The binding site on this bacterial acyl dehydratase poses a problem of mixed chemistry: its β-strands display leucine, isoleucine and valine beside small polar groups and positively charged lysine and arginine. A nanobody must cover the nonpolar surface while leaving the polar groups paired or solvated. All structures and outcomes here are computed from models of the binding interface rather than measured.

Target sequence: MIDTEDNFDTLEIGMTASYSQTITDADIKSFAEISGDNNPVHIDDEFAADSQFGRRIAHGLLSSSFFSALFGTKIPGPGCVYVSQSLKFLRPIYLDDTVNASVTIKRIDKQKRRIFFNTVCTVKDKIMILGKAELYLPKKLTGGKKQDNYN

Starting nanobody: QVQLQESGGGLVQAGGSLRVSCAASGRPIYRYDMAWFRQAPGKEREFLAAMALLDETHYGDSVRGRFTISRDYAKNSVDLQLDGLRPEDTAVYYCAAAIAERETFEPSDFDYWGQGTQVTVSS

Structure prediction before any mutation:
Amino acid sequence: MIDTEDNFDTLEIGMTASYSQTITDADIKSFAEISGDNNPVHIDDEFAADSQFGRRIAHGLLSSSFFSALFGTKIPGPGCVYVSQSLKFLRPIYLDDTVNASVTIKRIDKQKRRIFFNTVCTVKDKIMILGKAELYLPKKLTGGKKQDNYN
Amino acid sequence: QVQLQESGGGLVQAGGSLRVSCAASGRPIYRYDMAWFRQAPGKEREFLAAMALLDETHYGDSVRGRFTISRDYAKNSVDLQLDGLRPEDTAVYYCAAAIAERETFEPSDFDYWGQGTQVTVSS
């Protein structure tokens, strides 16, 4: 018996998922630690106060990482593989800003099982990050192997 | 679903300028590929300009260099600046949105349309 629990066929152009998180001091410090990105504009109050930003800003990639959370947990869902991402950082995201990340399916390639998204981060409805992503959702078999009827 | 409302049309003298605006409601425009079309009496809808997420812009050959598409995400709007207007630019100008990513710009490629705004260019 061939049985597939394949969520790929449920995906439709226009599907959207979102996620919101307030960026805390602990979040920034944790990201700096695991990424090695200790640029003082993120972690040093005095340095940031003298910068063009005026106060500490979150790493652009910290905020962008929320797209990965959406992909892996919402659409396309568990087991997806991140293939590519382009990003444009339009405005800084500050410490204590609440970031809304949103991903929308724009194209689906059924043969290659690739899903293409618009990816956007906003703060108070202002766009901070724009991008496009390409995901791959591997075919998986649940409860058995895919077989001919003459098995 | 997204709803589109054009404004800013009117009467203008040849050589003049006009800005038409498309206000979107119900959904944010960053979900769509946005475009402007026009339709003169007795003619089919003509592609003018499109804008995708990463400032990717496309222009129809007849308007390249004269018209400029722009957007304002905070206002959820897409504008078309019409410069060097000629009597043959007289038409109803339509805003359109496509759910899918667009590489071709035929009217059938777009899912949502505004009701249009009239632009009339006098000689």

Numbering is sequential along each chain, not by an antibody scheme. Every swap is in the nanobody, and each variant is compared with the parent sequence, the best design up to that point.

Swapping both Leu53 and Leu54 to Phe gives a predicted loss. In the parent sequence, these CDR2 leucines together cover target Lys88, Asn118, Leu130, Gly131 and Lys132. The variant has no reliable modelled pose, but the rings may be too bulky for this patch.

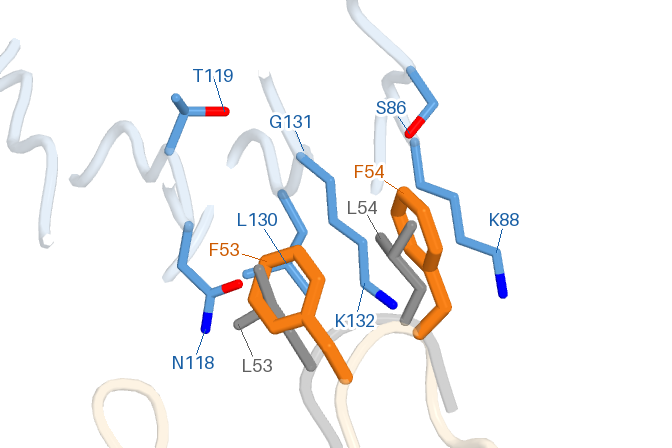
Leu53 and Leu54 to Phe near target Lys88, Asn118 and Leu130, with old side chains gray, new ones orange and target residues blue. Only one of the repeated predictions is pictured each time, with dashes for its possible hydrogen bonds; the text goes by what most predictions agree on, which may be fewer bonds.

Leu53 to Tyr, on its own, makes a poorer predicted binder. Leucine rests against target Asn118 and Leu130 through Lys132, whereas the placement of tyrosine is uncertain. Together with the phenylalanine result, this suggests limited room for a ring at position 53.

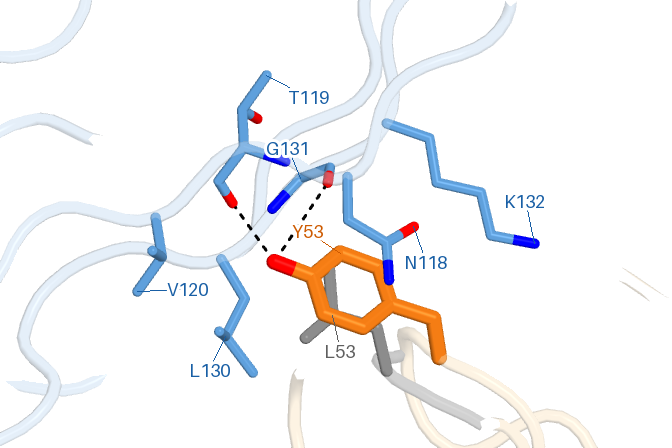
Leu53 to Tyr beside target Asn118, Leu130, Gly131 and Lys132.

With Arg31 to Tyr and Leu53 to Thr, predicted affinity increases. Thr53 gives up packing against target Leu130 and Gly131 but adds a hydrogen bond to Asn118. In CDR1, Tyr31 loses arginine's contact with target Thr16 and keeps the backbone hydrogen bond to target Lys106, although binder Asp33 and Ala98 lose their bonds to that lysine. Removing a positive charge near the lysine may help, as may the new polar contact, but their effects cannot be separated. Both swaps enter the parent sequence.

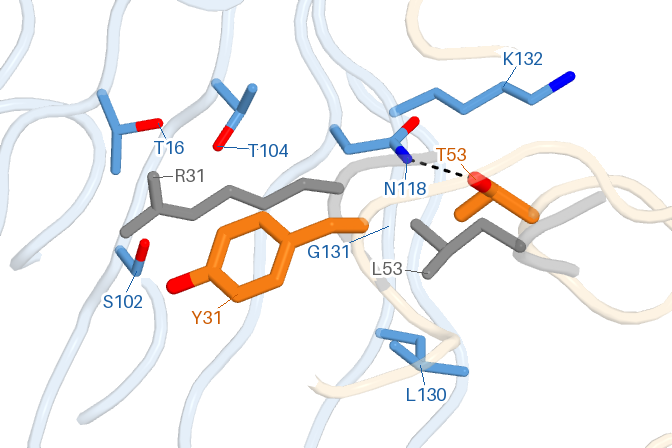
Arg31 to Tyr and Leu53 to Thr with target Thr16, Thr104, Asn118 and Lys132.

Leu54 to Met with Asp55 to Glu is predicted to be tolerated, with essentially no change. Met54 extends to target Ser86 and Leu87 and forms a backbone hydrogen bond to Lys88, while Glu55 retains the salt bridge to target Lys88 and reaches Leu130. These additions may be offset by lost packing between binder Thr53 and target Lys132, and between binder Tyr73 and target Leu130. The parent sequence stands.

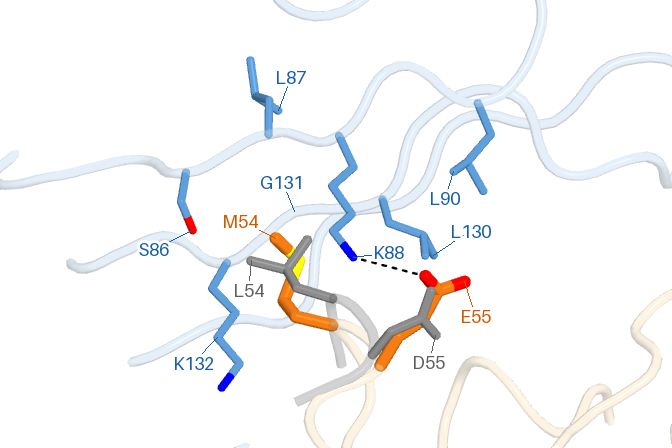
Leu54 to Met and Asp55 to Glu with target Ser86, Leu87, Lys88 and Leu130.

The CDR3 swaps Ala98 to Gln, Ala100 to Tyr and Glu101 to Trp produce a large predicted loss. In the parent sequence, Ala100 lies against target Ile13, and Glu101 pairs its backbone with target Lys106 while forming salt bridges to Arg107 and Lys132. No dependable pose emerges; lost charge pairing and added bulk are both plausible causes.

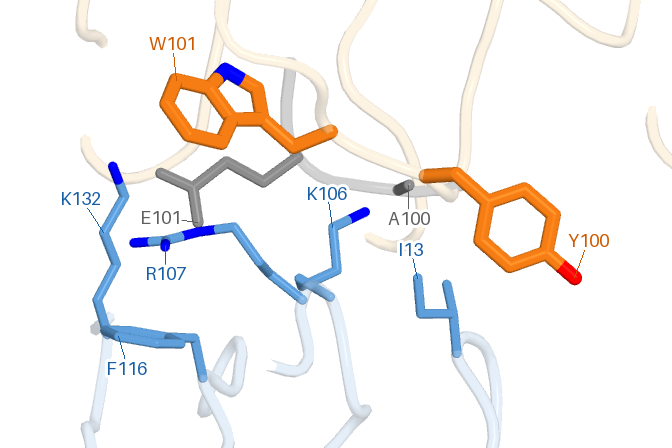
Ala100 to Tyr and Glu101 to Trp, overlaid on the parent pose, near target Ile13, Lys106 and Arg107.

Combining Leu54 to Ile with Glu101 to Leu is predicted to be severely damaging. The variant cannot be placed with confidence, but leucine cannot replace glutamate's salt bridges to target Arg107 and Lys132. The β-branched isoleucine may also fit less well over target Leu130 through Lys132.

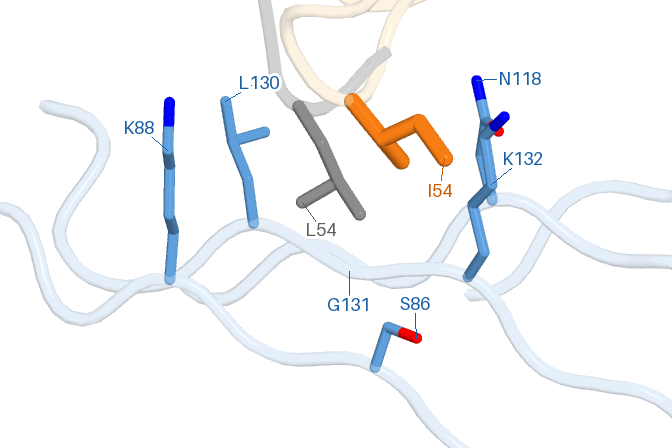
Leu54 to Ile, overlaid on the parent pose, near target Leu130, Gly131 and Lys132.

A variant carrying Tyr30 to Ile, Asp33 to Ser and Thr53 to Pro is expected to be a much weaker binder. Tyr30 in CDR1 normally covers target Val120 and Ile127, Asp33 only grazes target Lys106, and Thr53 hydrogen-bonds to target Asn118. The new contacts are unresolved, so reduced packing, a missing charge and a proline-constrained loop all remain possible explanations.

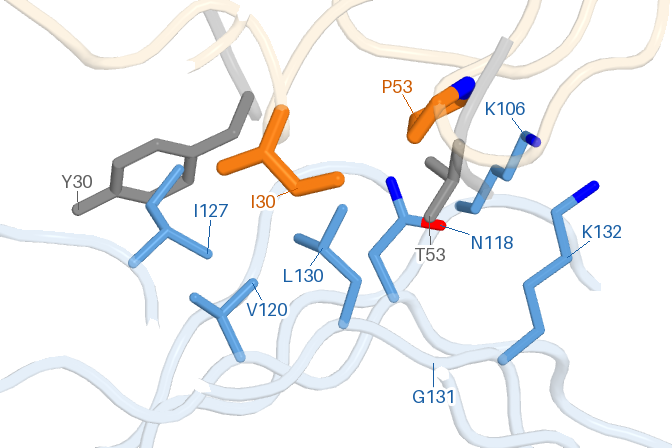
Tyr30 to Ile and Thr53 to Pro with target Asn118, Val120 and Ile127.

When Tyr30 to Phe accompanies Asp33 to Asn, predicted affinity decreases sharply. Both swaps roughly preserve shape, yet they remove the hydroxyl from the ring over target Val120 and Ile127 and the negative charge near target Lys106. Either group may matter, although without a trustworthy pose the contacts cannot explain the loss.

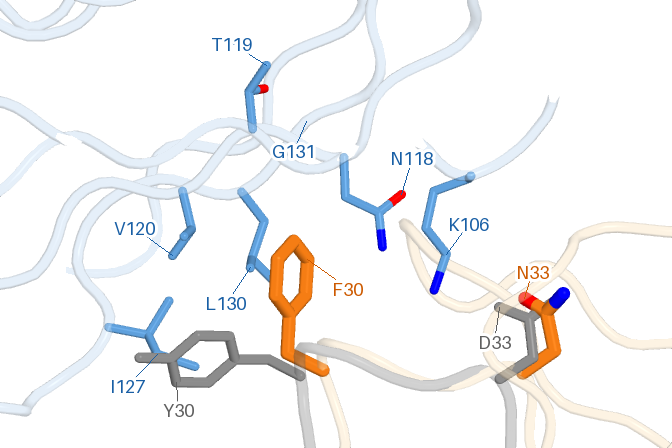
Tyr30 to Phe and Asp33 to Asn with target Lys106, Val120 and Ile127.

Leu54 to Met paired with His58 to Tyr yields a poorer predicted binder. Met54 again adds contacts with target Ser86 through Lys88, while position 58 in CDR2 has no persistent target contact before or after. The contacts do not account for this result.

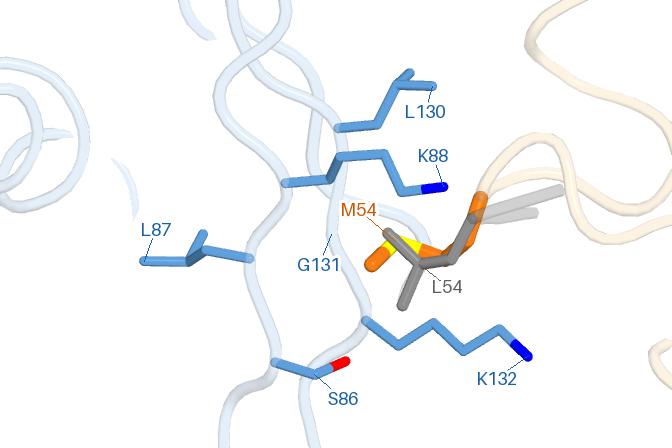
Leu54 to Met beside target Ser86, Leu87, Lys88 and Leu130.

Together, Leu54 to Met, Asp55 to Glu and Glu103 to Asp bring a predicted gain. The flexible Met54 adds packing on target Ser86 and a backbone hydrogen bond to Lys88, and the longer Glu55 meets target Leu130 while keeping its salt bridge. Binder Arg27 gains a hydrogen bond to target Thr16, whereas binder Thr53 loses its bond to target Asn118 and, like binder Tyr73, some packing. Only Asp103 distinguishes this variant from the earlier neutral pair; this CDR3 residue makes no stable target contact, so its effect may be indirect. All three swaps are carried forward.

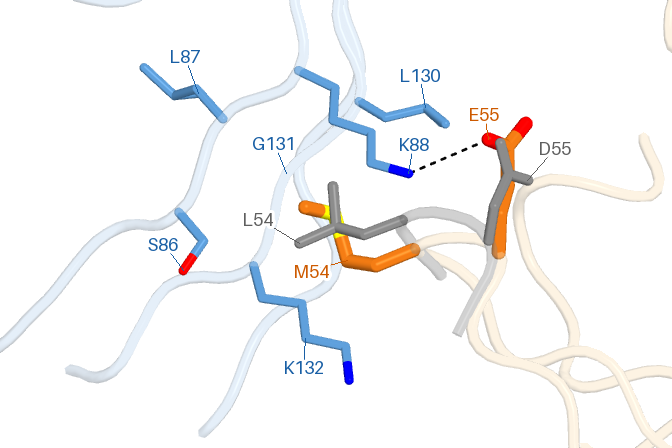
Leu54 to Met and Asp55 to Glu near target Ser86, Lys88, Leu130 and Lys132.

Tyr30 to Phe with Met54 to Thr is predicted to be highly damaging. In the parent sequence, Tyr30 covers target Val120, Thr122 and Ile127, and Met54 spans from target Ser86 to the Leu130 strand. The variant's pose is uncertain, but threonine is probably too short for that span, and the tyrosine hydroxyl is again absent.

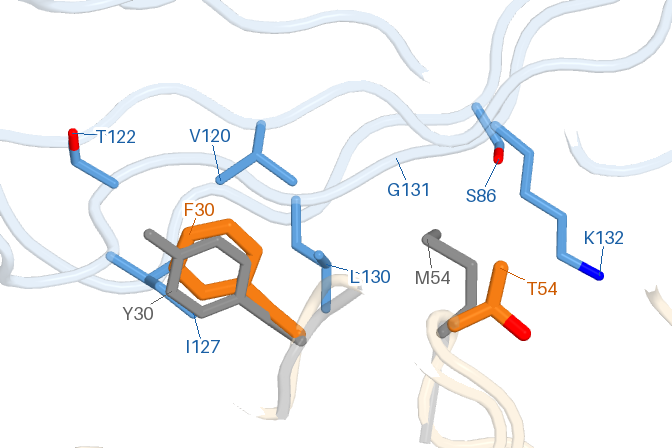
Tyr30 to Phe and Met54 to Thr with target Ser86, Val120, Ile127 and Leu130.

The single swap Ala98 to Ser is expected to make a stronger binder. Serine, like alanine, only brushes target Lys106, but binder Tyr31 now rests against target Val120. The added hydroxyl may subtly adjust the loops, and Ser98 joins the parent sequence.

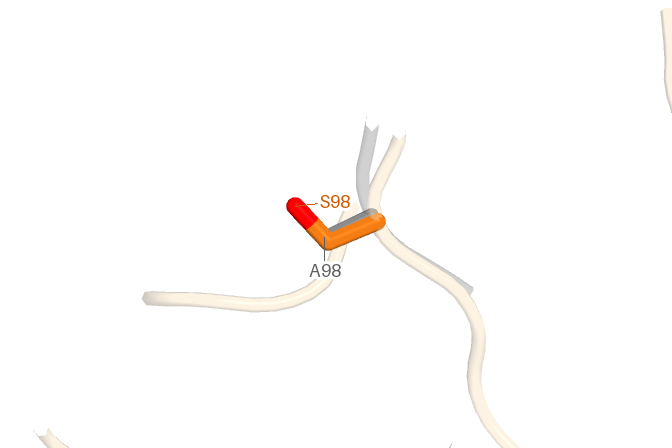
Ala98 to Ser, with no target residue close enough to be drawn.

Changing Tyr30 to Arg and Ile99 to Tyr causes a large predicted loss. Ile99 in the parent sequence sits on target Thr104 and makes a backbone hydrogen bond to Lys106. No reliable pose shows the replacements, but tyrosine may crowd this spot, and arginine would bring charge to the nonpolar target residues Val120 and Ile127.

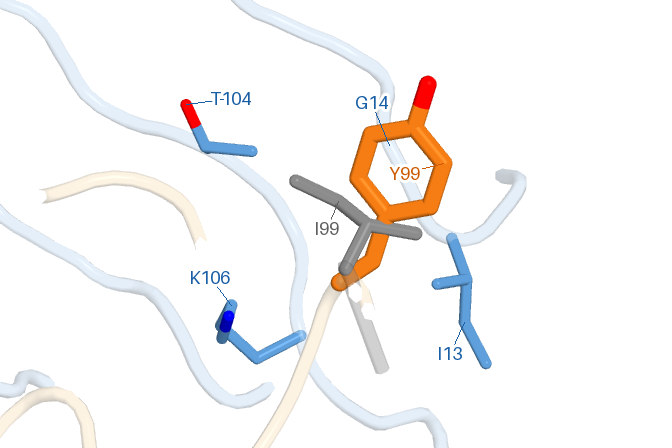
Ile99 to Tyr, overlaid on the parent pose, near target Ile13, Thr104 and Lys106.

Arg27 to Ser leaves predicted affinity about the same. In the current parent sequence this CDR1 arginine no longer contacts the target consistently, and serine does not either, which may explain the indifference. The swap is not retained.

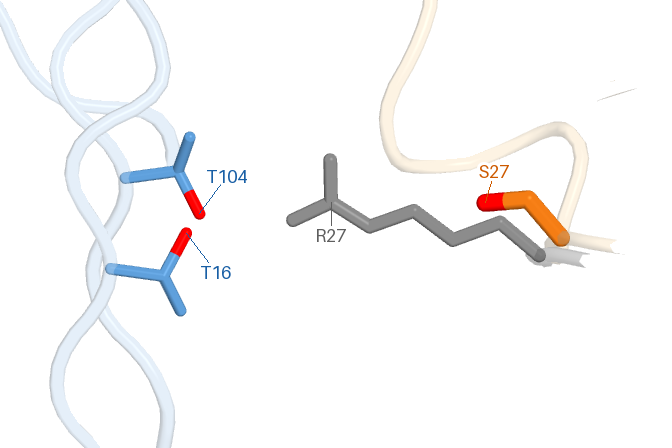
Arg27 to Ser near target Thr16 and Thr104.

For Tyr31 to Ile with Ile99 to Ser, predicted affinity decreases steeply. Ile31 touches target Thr104 but lacks tyrosine's hydrogen bond to target Ser102 and its packing on Val120. Ser99 gives up isoleucine's contact with target Thr104, and binder Met54 loses target Leu87. Backbone hydrogen bonds to target Lys106 persist, and binder Ser98 adds one, suggesting that these cannot compensate for the lost side-chain interactions.

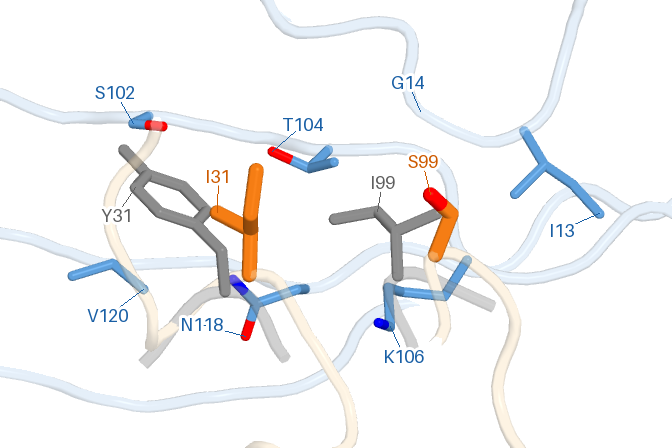
Tyr31 to Ile and Ile99 to Ser with target Ser102, Thr104, Lys106 and Val120.

Swapping the nanobody's Ala52 to Met and Glu106 to Arg is predicted to be advantageous. Neither position, in CDR2 and CDR3 respectively, has a lasting target contact before or after, so the contacts leave the gain unexplained. Both swaps are kept.

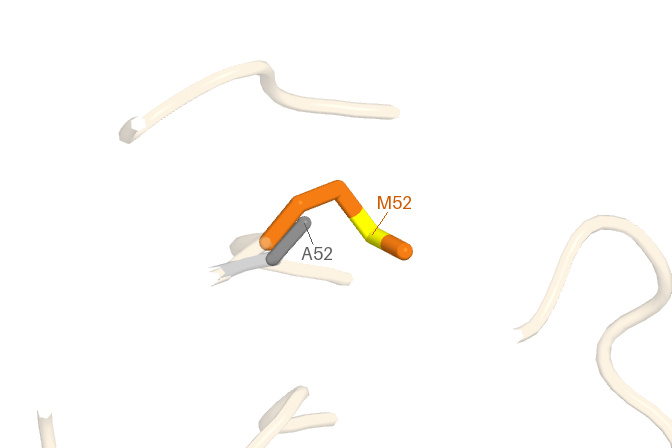
Ala52 to Met, with no target residue near enough to be drawn.

Glu55 to Met alone gives a far poorer predicted binder. Glutamate pairs with target Lys88 and lies against Leu130, whereas the variant has no well-defined pose. Methionine offers similar length without charge, pointing to the salt bridge as the important feature.

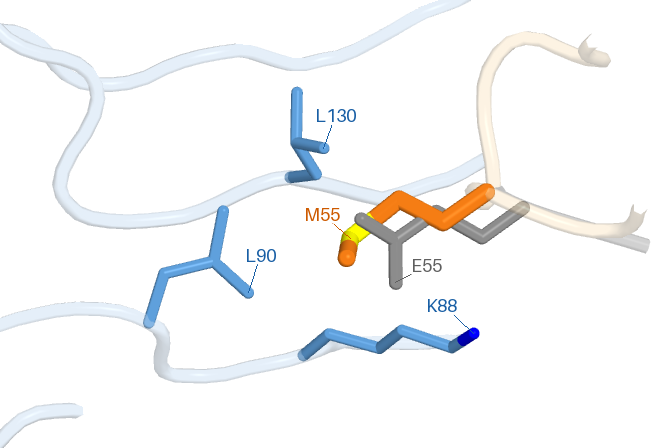
Glu55 to Met beside target Lys88, Leu90 and Leu130.

The best design overall carries Tyr31, Met52, Thr53, Met54, Glu55, Ser98, Asp103 and Arg106. Its interface is confidently modelled, and it is expected to be a much stronger binder than the starting nanobody.

Final sequence: QVQLQESGGGLVQAGGSLRVSCAASGRPIYYYDMAWFRQAPGKEREFLAAMMTMEETHYGDSVRGRFTISRDYAKNSVDLQLDGLRPEDTAVYYCAASIAERDTFRPSDFDYWGQGTQVTVSS

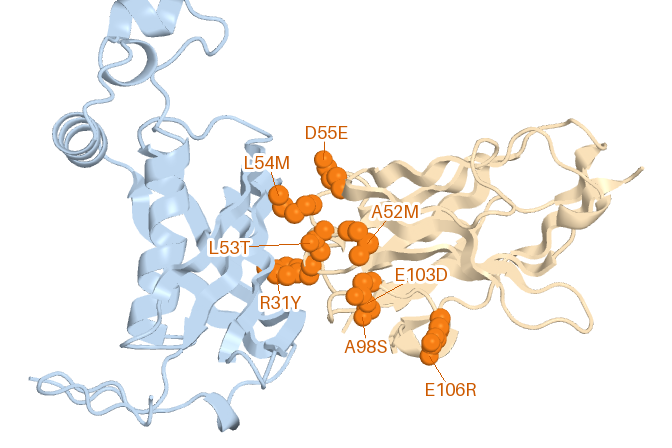
The final complex, with the target pale blue, the binder pale orange and side chains that differ from the start as orange spheres.

The predictions favor a binder that meets this target's positive charges with acids: Glu55 for target Lys88, Glu101 for target Arg107 and Asp33 for target Lys106. Only at position 55 is removal of the acid tested alone. Between these charges, the favored packing comes from Tyr30 over target Val120 and Ile127, Tyr31 at target Ser102 and Val120, and Ile99 on target Thr104, supported by backbone hydrogen bonds to target Lys106. In CDR2, the preferred combination places a compact Thr53 against target Asn118 and a flexible Met54 across the target's Ser86 and Leu130 strands, although methionine's extra contacts do not ensure a predicted gain.

The models argue against aromatic rings at binder position 53 and against neutralizing the interface acids. On the evidence of combined swaps, they also disfavor replacing either CDR1 tyrosine or adding bulk at binder positions 99 to 101. Positions with little or no target contact, such as binder 98 and 103, can still offer predicted gains through small changes in the side chain.